Q: The target is a GSKIP domain-containing protein from Bursaphelenchus: MATTGAVPSSKSLLDELNYAVIEVRPFVNEFNKSLRLTQGPELFYANLITLENKPATIELSTSGWRICSNKHNEATGEVVDFPKTTFETLSALLTTVSEGYKEAFAGSLVQRLEELAKQQAKEEKA

The starting minibinder is: SEIEEFREYLERLLEKELGMSPSAARELASFLASPEGIPSFLDAVLKNLRKRPDFSDEEIDELEREIRENPGKALEFFREILERAREQ

The predicted pose of the binder on its target:
């Protein structure tokens, strides 16, 4: 009965947040779950500092990822010079708002392509 | 289509090589292969290639021109990167 309301599992959103932290950490100056804002079950918050040293609070919900403040630990704040829309992935959000993220991510992707090509050539000789 | 082939290539690369979940890889690949994403993402890729010693500025300028004239050639562009890596 309690789950028939179709409420998304907070474990699912928490897992998405934890995965995103690992994925994006190399391409930002800071991305950590907020220790000051209430977490779950429907809303999660993280604090971001971009490679451009711009701070933000990031909200994760069933609607996706959005910037909710230009400051850390603010669930409702002023958002200036960032899009106010919701993104399906954190990487899409960061690609949009951080040129440094975009460049570093693209470089990582190029490097992985090159590693694959070298590995394939090696396996063909084996 | 060429754009759809590029999106599928990106989706597989993101999932298999960068370890993204299937849904995250699909959504990000769709964004990067969109009319809004392709020019911006490819510009970032080219900027990284200019840093490499095996790409000349003249080659990068030509690649940039070709992609801007025909964004559907993005898959061929990534295959060129792979071919150069195999030569090393």

A: Every structure and every effect on binding described here is computed rather than measured.

Q: What happens in the first round, with A44R?

A: Ala44, in the binder's third helix, rests against the target's Lys102. The replacement scores far below the starting design, which remains the running best. No reliable binding pose emerges, so the reason is an inference: a long, positive arginine may fit poorly where a small side chain meets a lysine.

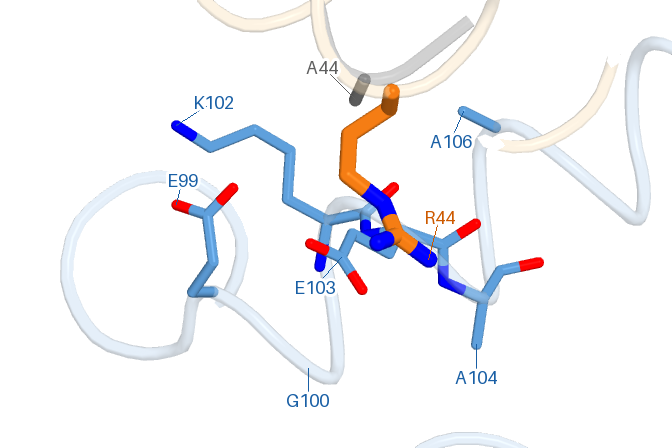
A44R overlaid on the earlier pose, with the old side chain gray, the new one orange and target residues, including Lys102 and Glu103, blue. Here and below, any dashes link polar atoms that lie close in one sampled model; a bond that most other predictions lack is treated as absent in the text.

Q: What does L82I do?

A: Leu82, in the binder's fifth helix, touches the target's Leu113 and Ala117. Isoleucine scores about the same and is not adopted. It keeps Leu113 but loses Ala117, and the binder's Phe41 loses the target's Ala106, apparently at little cost.

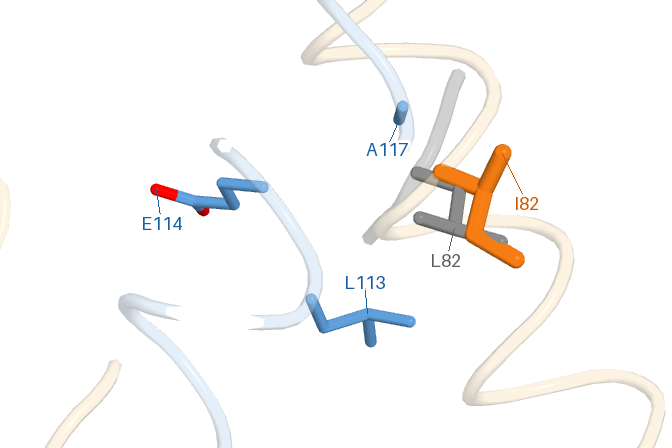
L82I beside the target's Leu113, Glu114 and Ala117.

Q: And R86K, further along that helix?

A: The binder's Arg86 lies against the target's Ala117 and forms a salt bridge with its Glu124. The prediction is essentially unchanged, so arginine stays. Lysine only grazes the target's Lys118, but gains elsewhere may compensate, including a salt bridge from the binder's Lys47 to the target's Glu99.

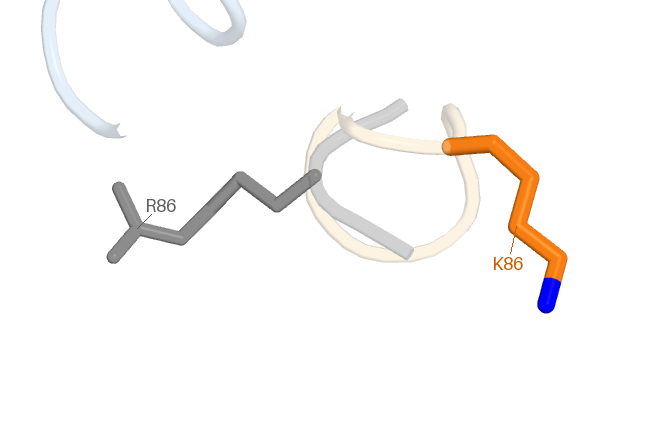
R86K, with the old binder overlaid on the new pose.

Q: How does R52I fare?

A: Arg52, in a binder loop, makes a salt bridge with the target's Glu114. This replacement is predicted to diminish binding greatly and is dropped. The variant cannot be placed on the target with confidence. Isoleucine is short and uncharged, so the lost charge pair is a plausible cause.

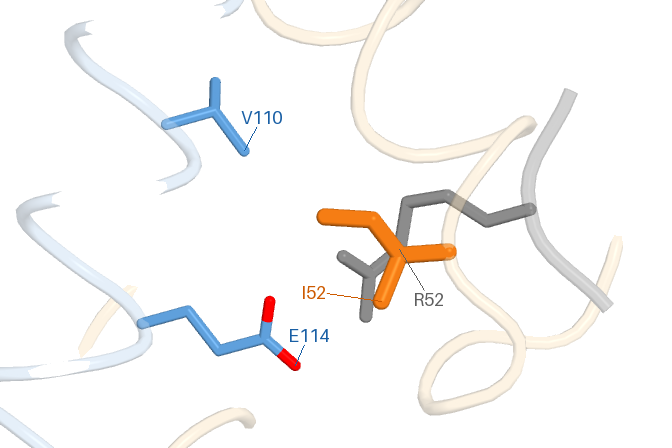
R52I with the target's Val110 and Glu114.

Q: What about reversing a charge with E27K?

A: Glu27, in the binder's second helix, touches Glu88 and Thr89 in a target loop, putting two negative charges close together. The variant comes out ahead in the prediction and becomes the running best. Lysine touches the same residues, probably with the repulsion relieved. Elsewhere, the binder's Phe31 reaches the target's Phe87, and the salt bridge to the target's Glu103 passes from the binder's Lys47 to its Lys51.

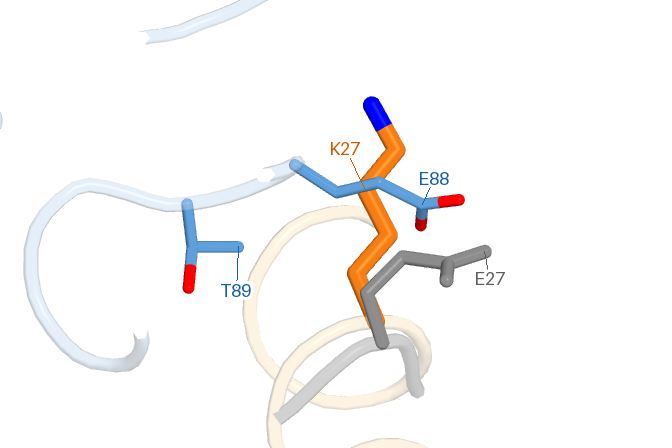
E27K next to the target's Glu88 and Thr89.

Q: The next round combines E17W, F31R and R86Y. What is the result?

A: The binder's Glu17, in the first helix, holds the target's Arg112 through a salt bridge and a backbone hydrogen bond. Its Phe31 sits against the target's Phe87, Ala92 and Thr95, and its Arg86 meets the target's Ala117 and Glu124. The combination is far inferior by the score and is discarded. It yields no trustworthy pose. Removing charge pairs and putting a charge in a largely nonpolar patch could both hurt, but their effects cannot be separated.

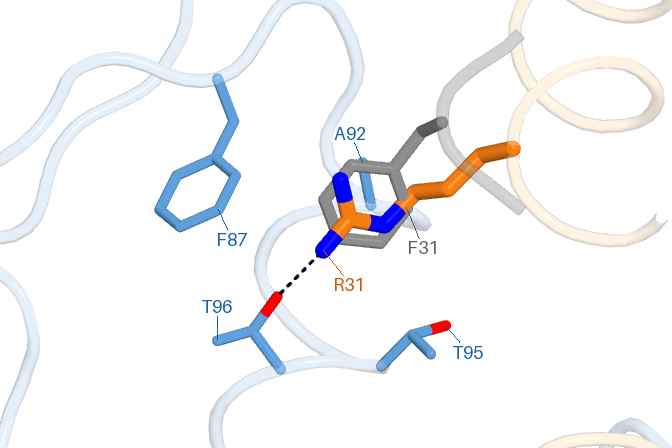
F31R among the target's Phe87, Ala92, Thr95 and Thr96.

Q: And E17K, F31M and L32R together?

A: The binder's Glu17 and Phe31 have the contacts just described, while its Leu32 has no consistent partner on the target. This set comes out far behind, leaving the running best unchanged. Again the pose is uncertain. Lysine may repel the target's Arg112, methionine lacks the aromatic ring, and arginine might disturb the binder's own fold, though none can be singled out.

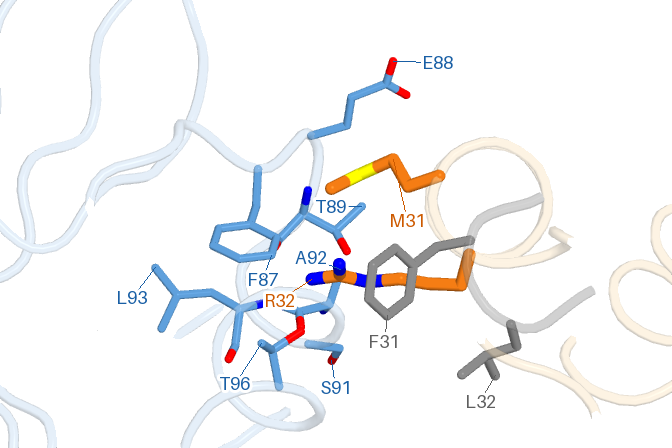
F31M and L32R overlaid on the earlier pose, near target residues including Phe87, Ala92 and Thr96.

Q: What comes of G19W?

A: Gly19, in a binder loop, just brushes the target's Glu23. Tryptophan scores level with the running best and is not kept. The large ring finds no lasting contact with the target, which may be why its bulk makes no difference.

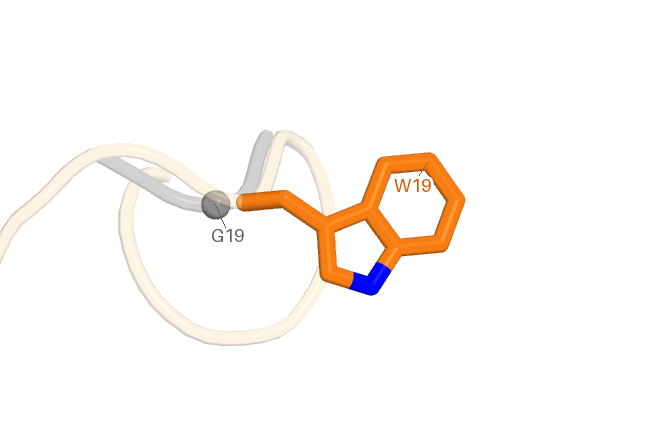
The G19W replacement in the binder.

Q: What does E17T do on its own?

A: The binder's Glu17 has its salt bridge and backbone hydrogen bond to the target's Arg112. The score hardly moves, and glutamate stays. Threonine keeps the hydrogen bond and leans on that arginine, while the binder's Lys47 regains its salt bridge with the target's Glu103. The charge at position 17 therefore seems dispensable.

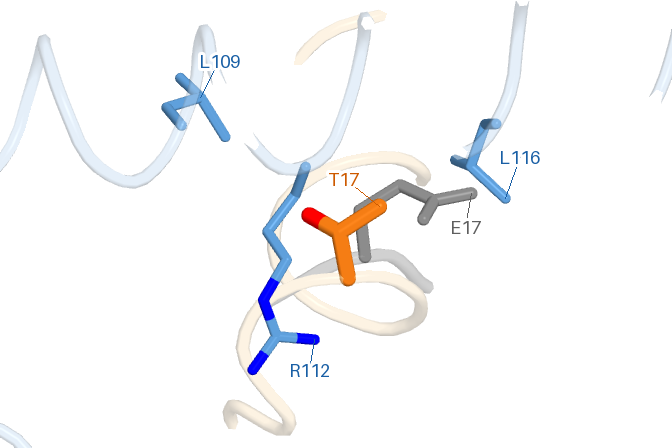
E17T with the target's Leu109, Arg112 and Leu116.

Q: How about L13M?

A: Leu13, in the binder's first helix, nestles against the target's Leu109 and Leu113. The two versions are about even in the prediction, so leucine is retained. Methionine touches the same leucines, suggesting that either nonpolar side chain serves here.

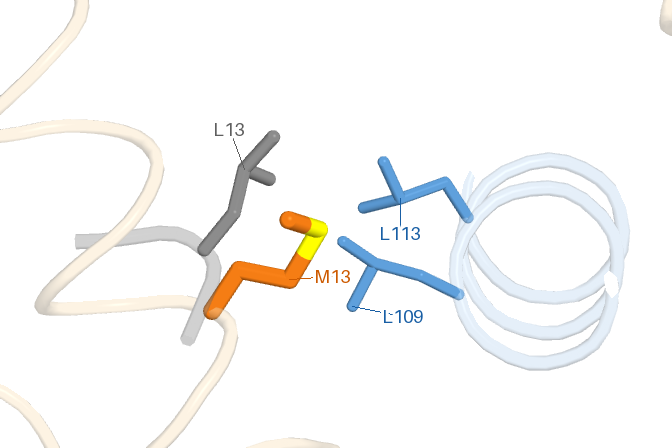
L13M facing the target's Leu109 and Leu113.

Q: And the same exchange nearby, L18M?

A: The binder's Leu18 contacts the target's Phe105, Leu109 and Arg112. This replacement is predicted to boost binding and joins E27K in the running best. Methionine lies against the target's Phe105, Ser108 and Leu109, and its flexible, unbranched chain may follow that helix surface more closely. The salt bridge to the target's Glu103 also moves from the binder's Lys51 back to its Lys47.

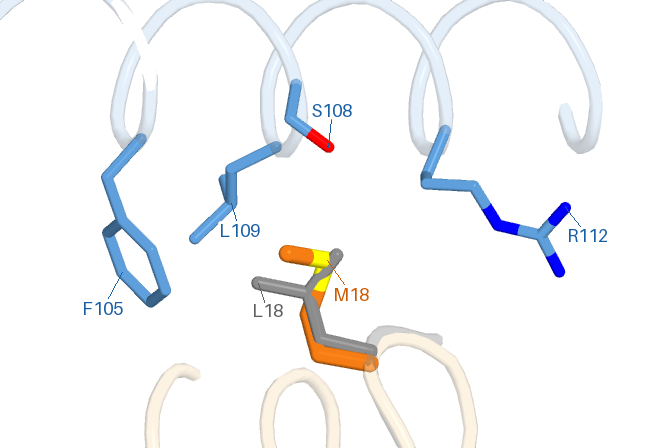
L18M with the target's Phe105, Ser108, Leu109 and Arg112.

Q: What happens with L82M?

A: The binder's Leu82 still touches the target's Leu113 and Ala117. Methionine scores above the running best and is carried forward. It keeps both contacts and adds the target's Leu116, while the binder's Arg86 gains the target's Ala121. Since isoleucine brought no gain here, reach probably matters more than nonpolar character alone.

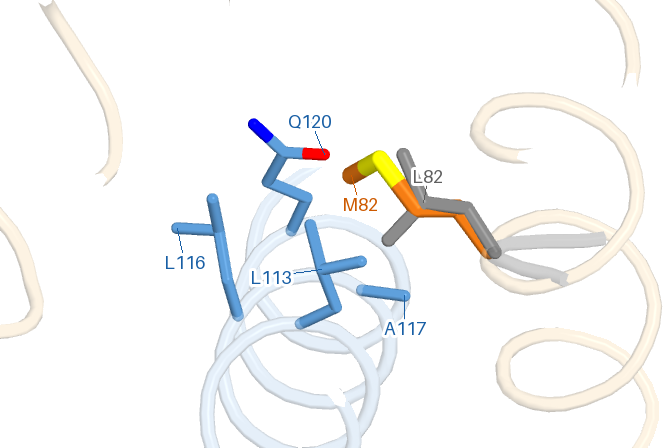
L82M beside the target's Leu113, Leu116, Ala117 and Gln120.

Q: How does R86K do in this background?

A: The binder's Arg86 now rests on the target's Ala117 and Ala121 and pairs with its Glu124. The result is again a near tie, and arginine remains. This time lysine reproduces all those contacts, so either long, positive side chain appears adequate.

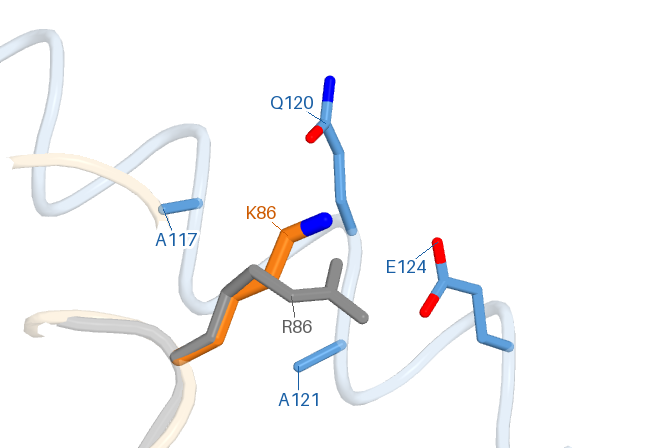
R86K with the target's Ala117, Gln120, Ala121 and Glu124.

Q: What is the effect of F78D?

A: Phe78, in the binder's fifth helix, covers the target's Leu109 and Leu113. Aspartate scores far below the running best and is rejected. It makes only glancing contact with Leu113, and the binder's Phe31 loses the target's Phe87. A short, charged side chain is probably a poor match for leucines, which offer it nothing in return for shedding water.

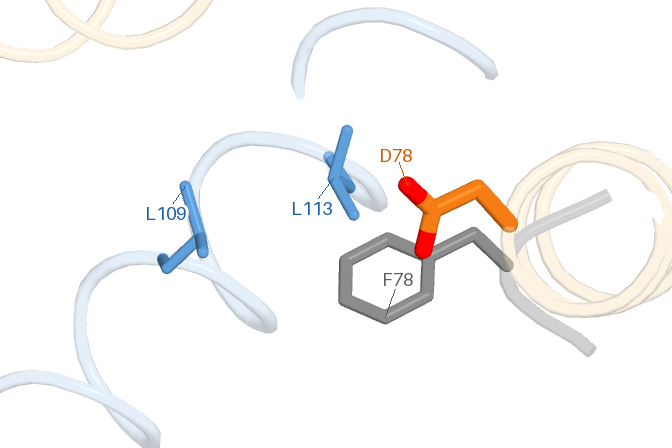
F78D facing the target's Leu109 and Leu113.

Q: And Y9S?

A: Tyr9, in the binder's first helix, also touches the target's Leu113. The replacement is predicted to diminish binding, so tyrosine stays. Serine has no stable contact with the target and is presumably too small to cover that leucine. A new contact between the binder's Phe41 and the target's Leu109 does not make up the difference.

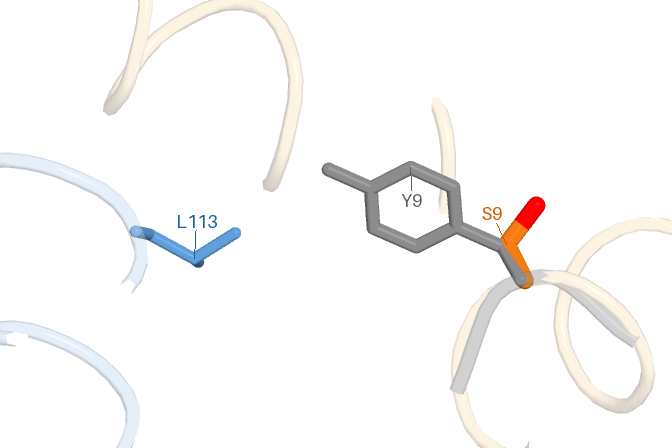
Y9S near the target's Leu113.

Q: What about a round with E17Y, L49E and M82L?

A: The binder's Glu17 engages the target's Arg112 and Leu116, its Leu49 in the third helix skims the target's Val110, and its Met82 spans the target's Leu113, Leu116 and Ala117. The trio comes out far behind in the prediction and is set aside. Tyrosine keeps both partners without the salt bridge, glutamate lands near the target's like-charged Glu114, and leucine gives up Leu116. The binder's Asp43 also sits close to the target's Glu99. Repulsion and the reversal of L82M plausibly contribute, in unknown shares.

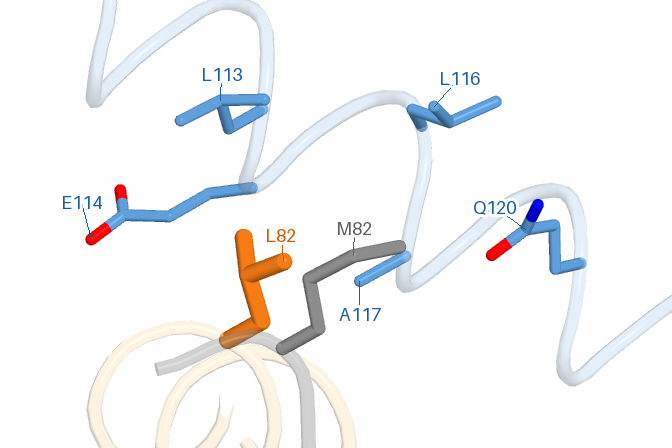
M82L with target residues including Leu113, Leu116 and Ala117.

Q: What do A24K, N48S and I81L do together?

A: The binder's Ala24, in the second helix, lightly touches the target's Thr89, and its Ile81, in the fifth, grazes the target's Glu114. Its Asn48, in the third, hydrogen-bonds to the backbone of the target's Glu103 and contacts Gly107 there. The combination is superior by the score and becomes the running best. Lys24 forms a salt bridge with the target's Glu23, Leu81 settles against the target's Val110, and Ser48 retains only faint contacts. The new charge pair and nonpolar contact may outweigh the lost hydrogen bond, but no replacement is tested alone.

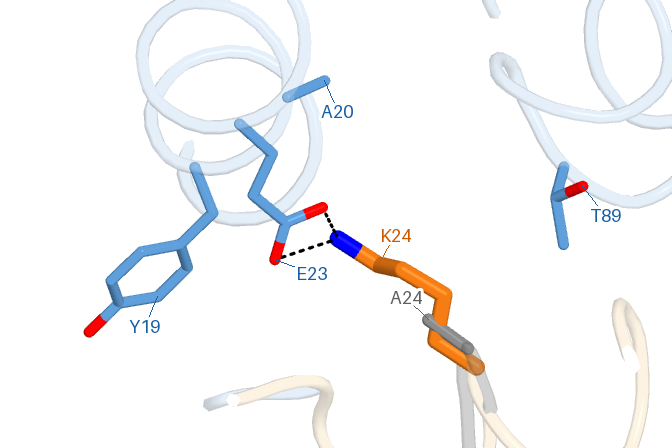
A24K among the target's Tyr19, Ala20, Glu23 and Thr89.

Q: And K47W, K51N and F55N?

A: The binder's Lys47 and Lys51, in the third helix, both touch the target's Glu103, with Lys51 now making the salt bridge. Its Phe55, in a loop, has no regular target contact. The variant is far inferior by the score and is not kept. Trp47 still touches Glu103, but neither asparagine engages the target, and the binder's Leu81 loses the target's Val110. The missing salt bridge may matter, as may a change within the binder from removing Phe55, but this round cannot tell them apart.

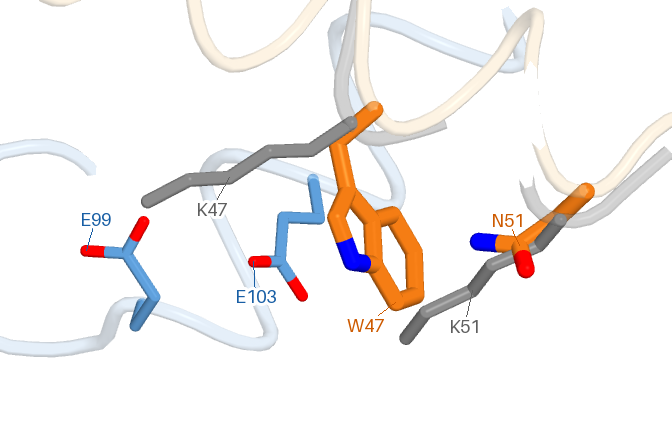
K47W and K51N with the target's Glu99 and Glu103.

Q: How does R86W turn out?

A: The binder's Arg86 still lies along the target's Ala117 and Ala121 and pairs with its Glu124. Tryptophan scores below the running best, so arginine is kept. The ring touches the target's Glu114 and Ala117 without a salt bridge, and the binder's Phe78 and Leu81 lose the target's Leu109 and Val110, respectively. Lysine once lost that bridge at no cost, so the altered packing or missing positive charge may matter more than the bridge itself.

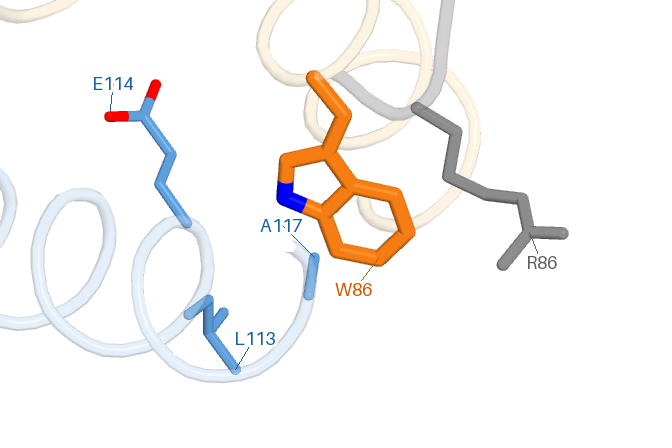
R86W near the target's Leu113, Glu114 and Ala117, with the old binder overlaid on the new pose.

Q: Which design is best overall?

A: The one carrying L18M, A24K, E27K, N48S, I81L and L82M, which scores far above the start and has a confidently predicted interface. Its sequence is: SEIEEFREYLERLLEKEMGMSPSKARKLASFLASPEGIPSFLDAVLKSLRKRPDFSDEEIDELEREIRENPGKALEFFRELMERAREQ

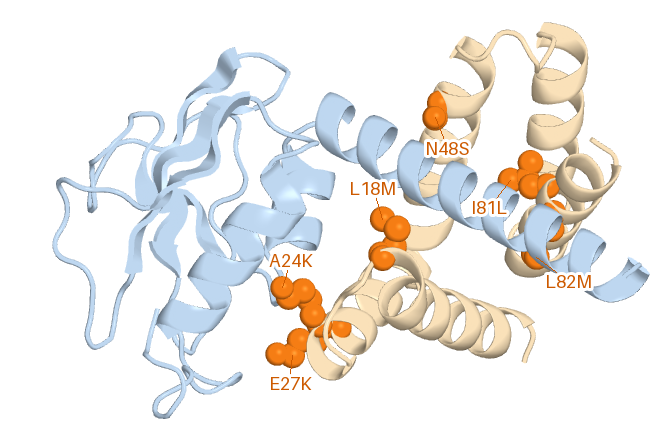
The whole final complex, with the target pale blue, the binder pale orange and side chains that differ from the start as orange spheres.

Q: What does this target want from a binder?

A: The predictions favor nonpolar cover for the target helix bearing Phe105, Leu109, Val110, Leu113 and Ala117. On the binder, that means methionine at 18 and 82, leucine or methionine at 13, and large side chains such as Phe78 and Tyr9. The binder's Leu28 and Phe31 cover the patch around the target's Ala92, though neither is tested alone.

Around this core, they favor positive side chains facing the target's glutamates: binder position 27 by Glu88, 52 by Glu114 and 86 by Glu124, with 24 by Glu23 and 51 by Glu103 supported only by combined replacements. Binder position 17 tolerates threonine, and 19 tolerates tryptophan. The predictions argue against acidic residues near those glutamates, small polar or charged residues against the target's leucines, a bulky positive residue at binder position 44, and nonpolar replacements for the binder's Arg52 or Arg86.